Redesigning a minibinder for thioredoxin

The target is thioredoxin from a Gammaproteobacteria bacterium.

Target sequence: MAGLRLHRGLGASVKLPLSDPKASHMFPKLTQFDLHHRIEANPAPTLVFFTSAACGSCRQLRAALEELRHIRPDWLVYEVDAEQEGGLVREFEIFHLPAMFLFHQGRFHREISCPPTPQAIESAIVENLAHPPEEAP

Starting binder sequence: NVKKYKKKFKKIRRETQKSKGKLMMIIKEMKEEFGDNDDIDDLEDRLKDLSKEADELADNFDRAFERLERQQ

The two are predicted to dock like this:
Amino acid sequence: MAGLRLHRGLGASVKLPLSDPKASHMFPKLTQFDLHHRIEANPAPTLVFFTSAACGSCRQLRAALEELRHIRPDWLVYEVDAEQEGGLVREFEIFHLPAMFLFHQGRFHREISCPPTPQAIESAIVENLAHPPEEAP
Amino acid sequence: NVKKYKKKFKKIRRETQKSKGKLMMIIKEMKEEFGDNDDIDDLEDRLKDLSKEADELADNFDRAFERLERQQ
């Protein structure tokens, strides 16, 4: 644990390892050019969440999803920048941010709507996986 | 009935997004195999331009559907 990514930030001159998994609240980002390929390539339950710079709750959502990633390491989590990916925003008919979509078996499953806590998100995914997939928007 | 054409359009829009991704995957594979190459960069630029034009056309379809709905 001493090798944990602890950024001292405040005036410390300690050289920090360059980022990789140490940026625990960072998620791989998808674009309109790779979302469908990435989803189709892996059958595991996959959560894709859309954010923007104007999204006041995004930091909290990322923290909840980071904890969820530790609880369910077999689930995949990706981020989409809604400001850069207008084609995806139109495709998924997104009117409010953040938006969360569940994919399973390489295809759209359901939109997830729940409070931004790891327990609520986990419960919503488990519940939705118990139902057949819906038609994508 | 405009609603059936909106439904058809949504399906085609999704297939178009998938095709953009497949083309980008080919370009990525070519970059890995052939390295830095002006022709491959040009293909990527042209795909991004095509994607932008496709998005603009999709907006035009949406506007046309809205106008047709008001005529009903």

All structures and binding outcomes here are computed predictions, not experimental measurements.

What happens when the binder takes K18->N, M25->K and L47->R together? On its first helix, K18 rests against target H36 and forms a salt bridge with target E40, while M25 leans on target H37. On its second helix, L47 touches target F33. The variant scores far below the starting design, which remains the reference, meaning the best design so far. No reliable bound arrangement emerges. Losing a salt bridge and putting charges at two hydrophobic contacts could both contribute.

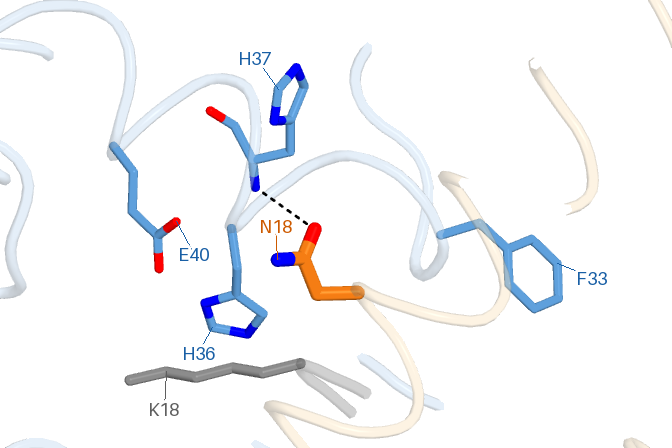
K18->N near target F33, H36, H37 and E40, with the old side chain in gray, the new one in orange and target residues in blue. Each close-up shows one of several predicted models, with close polar atoms joined by dashes; the description keeps to bonds found in a majority of the models.

How do M25->L and D59->A fare? Binder M25 lies against target H37, and D59, on the second helix, pairs with target R90. The swaps are predicted to boost binding, and both enter the reference. L25 keeps the H37 contact, A59 only grazes R90, and binder R14 loses touch with target H36. Leucine may pack with less loss of flexibility, and alanine favors a helix more than aspartate does, which could outweigh the lost salt bridge.

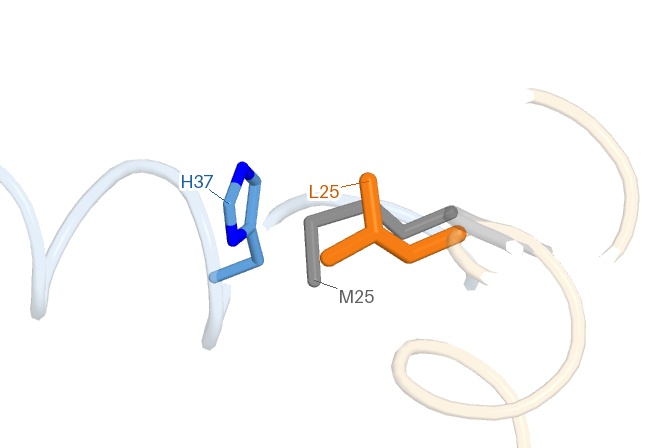
M25->L beside target H37.

What about two phenylalanines, M24->F and A58->F? Binder M24 sits against target F33, while A58 just brushes target R90. The result scores about level with the reference, so neither swap is kept. F24 still meets F33, and F58 finds no lasting partner. The ring at 24 seems to do much the same job as methionine.

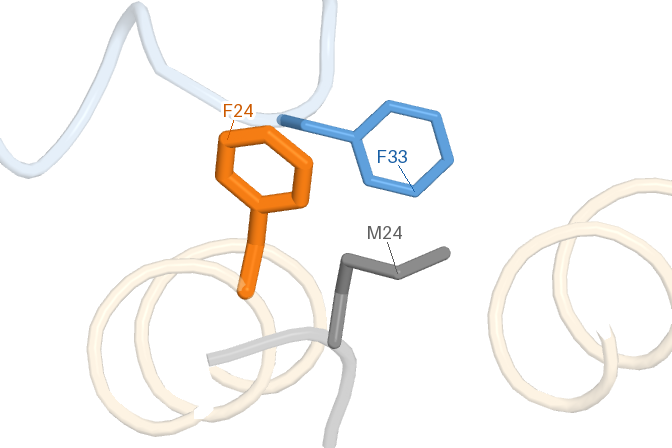
M24->F beside target F33.

Where do R14->Y and L25->I leave the design? Binder R14, on the first helix, touches target E91 and A136, forms a salt bridge with E91 and hydrogen bonds to the backbone of target P137. L25 contacts target H37. This pair ranks lower and is dropped. Y14 instead lies against target H36 and hydrogen bonds to target E40, I25 stays on H37, and binder Q17 loses its hydrogen bond to target Q32. Tyrosine's new contacts may not repay the loss of arginine's, though isoleucine could share the blame.

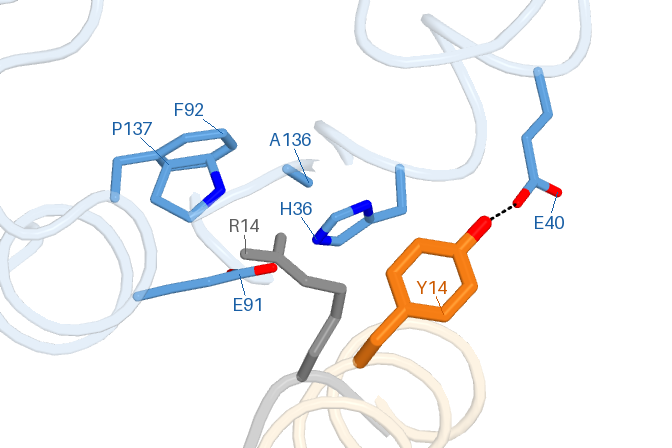
R14->Y among target H36, E40, E91, A136 and P137.

What comes of G21->I with S51->Q? Binder G21 lightly touches target Q32 and F33, and S51, on the second helix, hydrogen bonds to Q32 and sits against F33. The variant underperforms badly in silico and is discarded. It cannot be placed on the target with confidence. Both swaps enlarge a small residue facing the same patch, so crowding is a plausible cause.

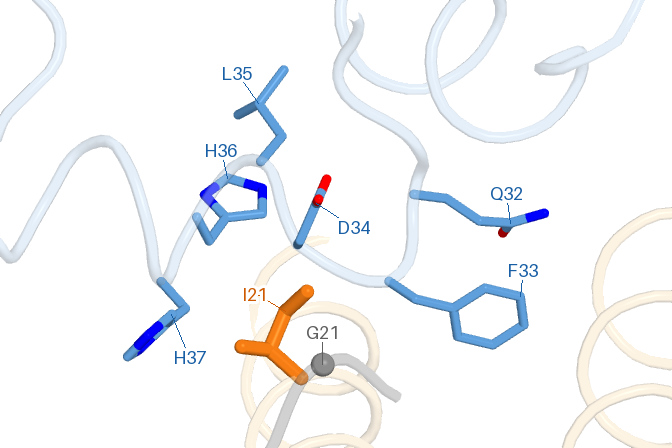
G21->I overlaid on the earlier design's pose, near target Q32, F33, H36 and H37.

How does the first helix take Q17->H and K20->T? Both old residues hydrogen bond to target Q32, with Q17 also touching target E91 and K20 touching target F33. The pair scores above the reference and is carried forward. H17 nestles against target G87 and E91 and hydrogen bonds to E91, while T20 retains F33. Elsewhere, binder R13 loses its salt bridge to target E93, and binder S51 its hydrogen bond to Q32. A compact ring that both packs and hydrogen bonds may make up for these losses, but the round does not separate the two swaps.

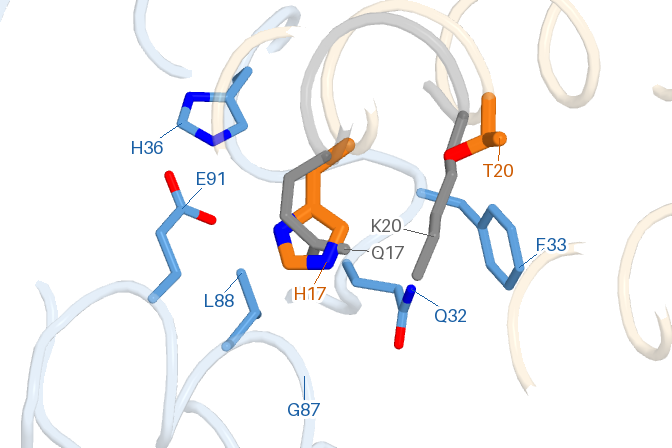
Q17->H and K20->T with target Q32, F33, G87 and E91.

What do S51->L and A59->E do? In the reference, binder S51 lies against target F33 and A59 now rests on target R90. The combination is expected to hurt considerably, and it is set aside. Yet L51 touches both target Q32 and F33, E59 forms a salt bridge with R90, and binder H17 gains a hydrogen bond to Q32, although binder R13 slips off target E91. These contacts do not explain so large a drop.

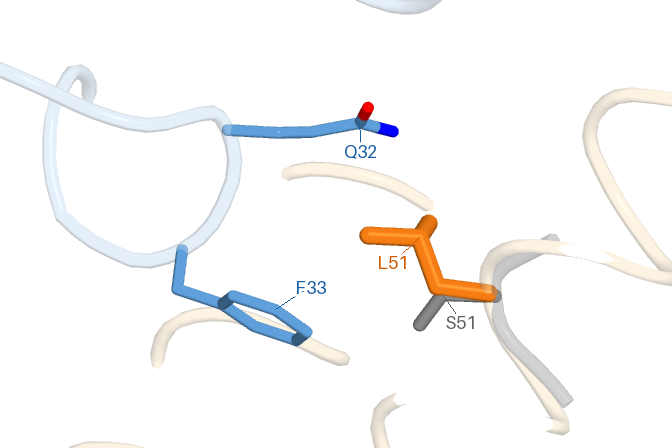
S51->L beside target Q32 and F33.

What if K10->H is paired with R14->L? Binder K10 forms a salt bridge with target E93, while R14 touches target H36 and E91 and hydrogen bonds to the target's P137 backbone. The design ranks far lower, leaving the reference unchanged. No convincing complex is predicted, perhaps because two positive charges are removed opposite the acidic E91 and E93.

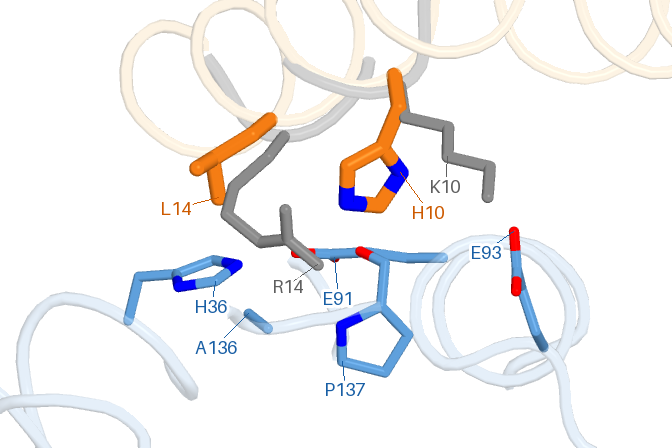
K10->H and R14->L overlaid on the earlier design's pose, with target H36, E91, E93 and P137.

How do T20->I and L47->R play out? Both binder residues contact target F33, one from each helix. The swaps are predicted to diminish binding sharply and are not kept. The binder's position becomes uncertain. L47->R has now appeared in two heavy losses, suggesting that arginine suits this spot poorly, though it is never tested alone.

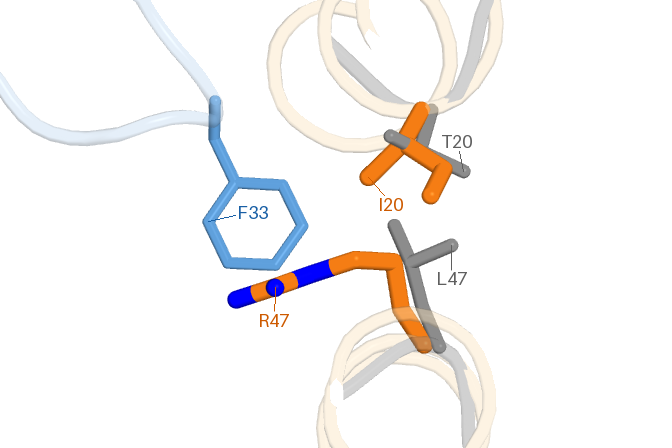
T20->I and L47->R overlaid on the earlier design's pose, around target F33.

And T20->I alongside D55->Q and A59->E? Binder T20 touches target F33, D55 hydrogen bonds to target Q32 from the second helix, and A59 meets target R90. This trio scores far below the reference and is rejected. There is no trustworthy pose to inspect. T20->I and A59->E each appear in an earlier loss, so either may be at fault, as may the longer side chain at 55.

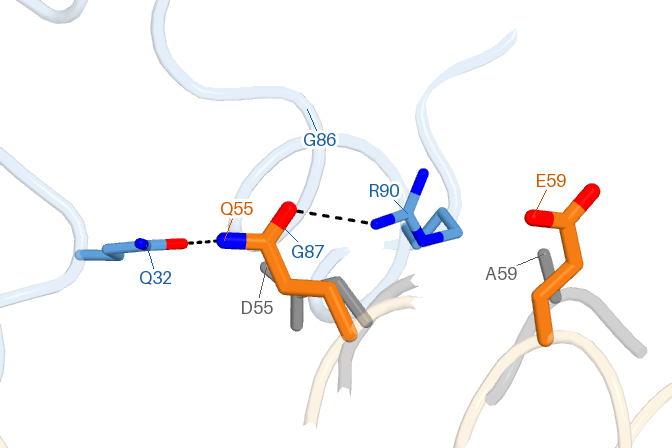
D55->Q and A59->E near target Q32, G86, G87 and R90.

What is the effect of R14->W with S51->V? Binder R14 reaches target H36, E91 and the P137 backbone, and S51 adjoins target F33. In silico, the variant greatly underperforms, so the reference stands. Its docking is unresolved. Tryptophan lacks arginine's charge and flexible reach, and branched valine may fit poorly where serine sits.

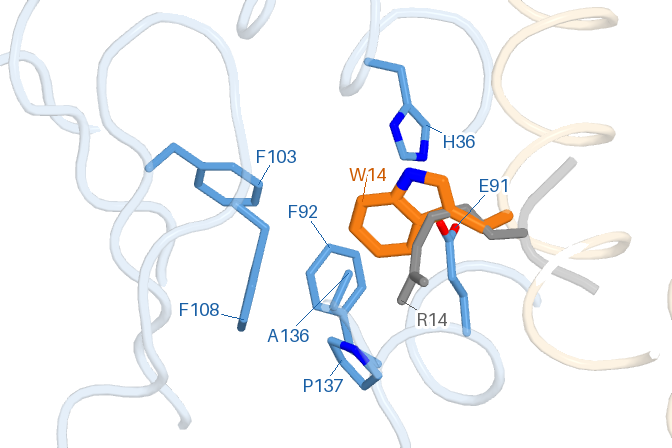
R14->W among target H36, E91, F92, F103, F108 and P137.

Where does the set K18->T, M24->W and D55->L land? Binder K18 touches target H36 and pairs with target E40, M24 contacts target F33, and D55 hydrogen bonds to target Q32. It ranks much lower and goes no further. No dependable binding mode appears. Threonine cannot make the salt bridge, leucine's side chain cannot make the hydrogen bond, and tryptophan may be too bulky, so there are several possible causes.

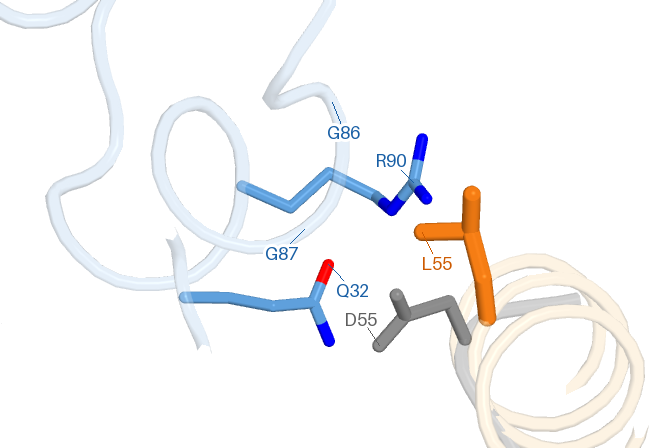
D55->L overlaid on the earlier design's pose, near target Q32, G86, G87 and R90.

What follows from R14->K, T20->V and M24->Y? Binder R14 engages target H36, E91 and P137, while T20 and M24 both lie against target F33. Together the swaps are expected to hurt a great deal, and none is retained. The complex cannot be modelled confidently. Lysine preserves the charge at 14, so arginine's shape and hydrogen bonding may matter too, but the two changes beside F33 could equally account for the result.

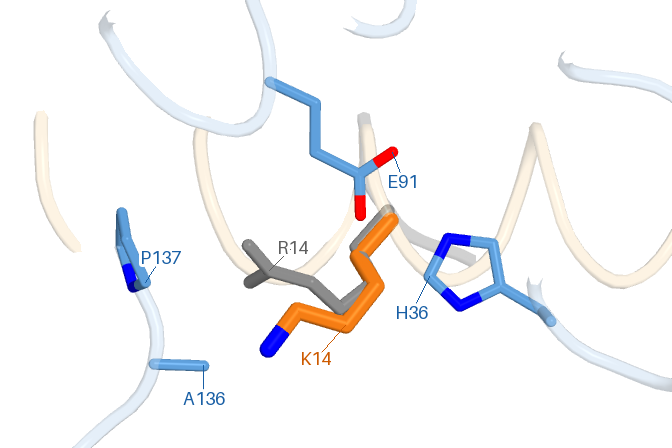
R14->K with target H36, E91, A136 and P137.

How about K6->Y, D49->E and E69->F? Binder K6 is on the first helix, the other two are on the second, and none holds a steady contact with the target. The variant outperforms the reference in silico and replaces it, bringing all three swaps along. Y6 now hydrogen bonds to target E93, while E49 and F69 have no stable target partners. The added bond is the most visible explanation, though the other swaps might act through the binder's own fold.

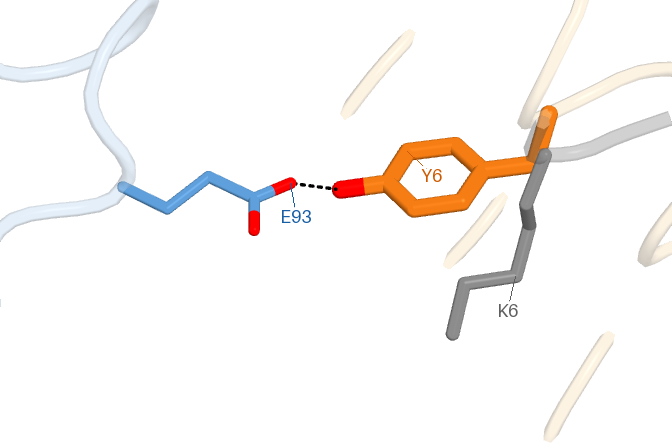
K6->Y beside target E93.

What do K22->L and N37->D bring? Binder K22 is on the first helix and binder N37 is in a loop, both without a consistent target contact. Predicted binding is essentially unchanged, and the reference stays. L22 only skims target H37 and the binder's D37 gains no partner, probably too little change to matter.

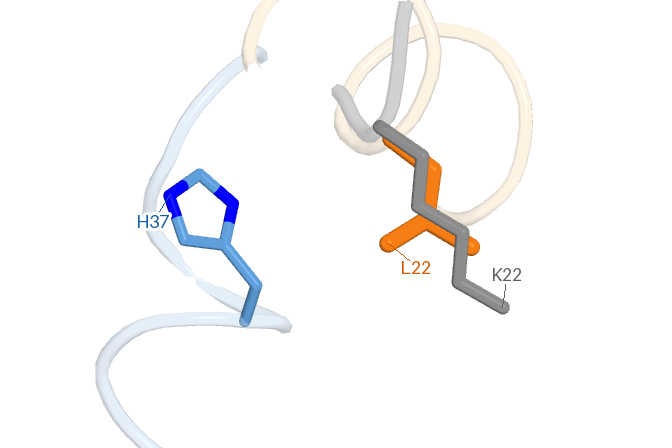
K22->L near target H37.

How does the design respond to L25->R, D55->N and A59->L? Binder L25 rests on target H37, D55 hydrogen bonds to target Q32, and A59 touches target R90. It ranks about even with the reference, and the swaps are not adopted. Each new residue preserves its predecessor's contact. These positions appear to allow some variety: arginine can pack with its long side chain, and asparagine hydrogen bonds with much the same reach as aspartate.

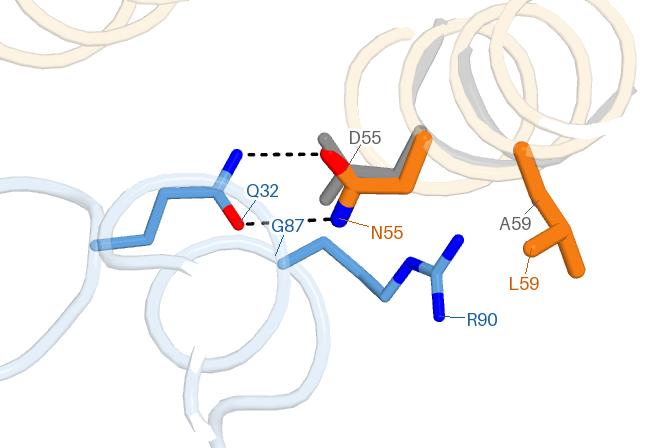
D55->N and A59->L with target Q32, G87 and R90.

What happens with R13->T and H17->L? Binder R13 hydrogen bonds to the backbone of target R90 and leans on target E91. H17 touches target Q32, G87 and E91, with a hydrogen bond to E91. The pair is predicted to diminish binding severely and is left behind. The binder finds no well-defined placement. Threonine is probably too short to replace arginine's backbone bond, and leucine has no polar group to offer E91.

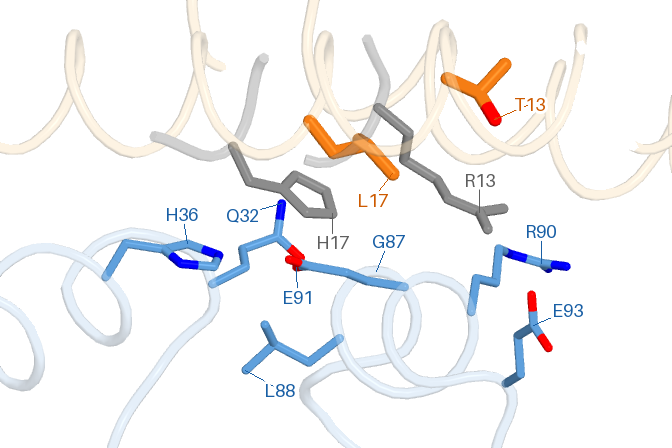
H17->L and R13->T among target Q32, G87, R90, E91 and E93.

What if Y6->K, A59->D and F69->E restore three starting residues? Binder Y6 hydrogen bonds to target E93, A59 sits against target R90, and F69 has no regular target contact. The variant scores below the reference, which is kept. K6 loses the E93 contact and E69 makes none, while D59 regains its salt bridge with R90 and binder R14 adds a hydrogen bond to the backbone of target E91. The result fits a preference for Y6, an uncharged residue at 59, or both, without ruling out a role for F69.

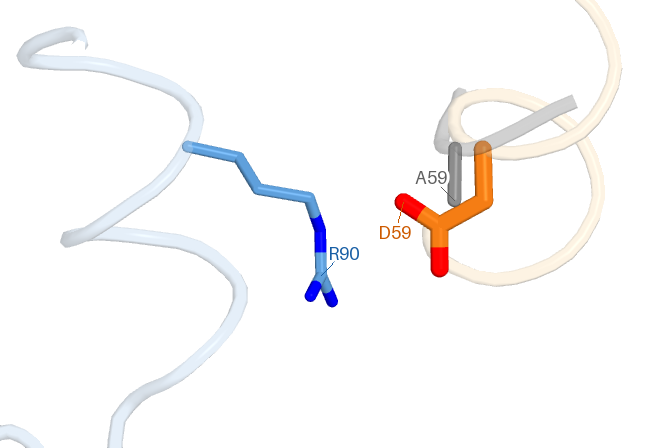
A59->D beside target R90.

The best design overall is the reference set in the fourteenth round. It carries K6->Y, Q17->H, K20->T, M25->L, D49->E, D59->A and E69->F, scores far above the start, and has a confidently predicted interface.

Final binder sequence: NVKKYYKKFKKIRRETHKSTGKLMLIIKEMKEEFGDNDDIDDLEDRLKELSKEADELAANFDRAFERLFRQQ

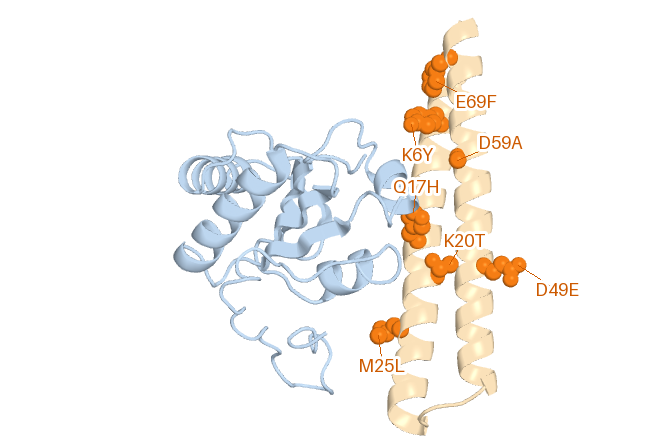
The whole final complex, with the target in pale blue, the binder in pale orange and side chains that differ from the start as orange spheres.

Against this thioredoxin, the predictions favor a first helix that offers positive charges and hydrogen bonds to the target's acidic residues. Binder K10, R14 and K18 pair with target E93, E91 and E40, respectively. Binder Y6 and H17 add polar rings that hydrogen bond to E93 and E91, while R13 and R14 reach the target backbone at R90 and P137. Every variant replacing R14 ranks lower, even the one with lysine.

They also favor modestly sized side chains around target F33, where binder T20, M24 and S51 are joined by the flexible K48. Binder position 25 suits a side chain that can lie against target H37, such as leucine. Position 55 suits aspartate or asparagine for a hydrogen bond to target Q32, and position 59 suits alanine or leucine against target R90.

The changes to avoid are stripping the first helix of its charged and polar contacts, enlarging binder G21 or S51, putting isoleucine or valine at 20 or arginine at 47, and placing an acid at 59 just to gain a salt bridge. Since every round combines swaps, these are patterns across predicted designs, and no single residue's contribution is isolated.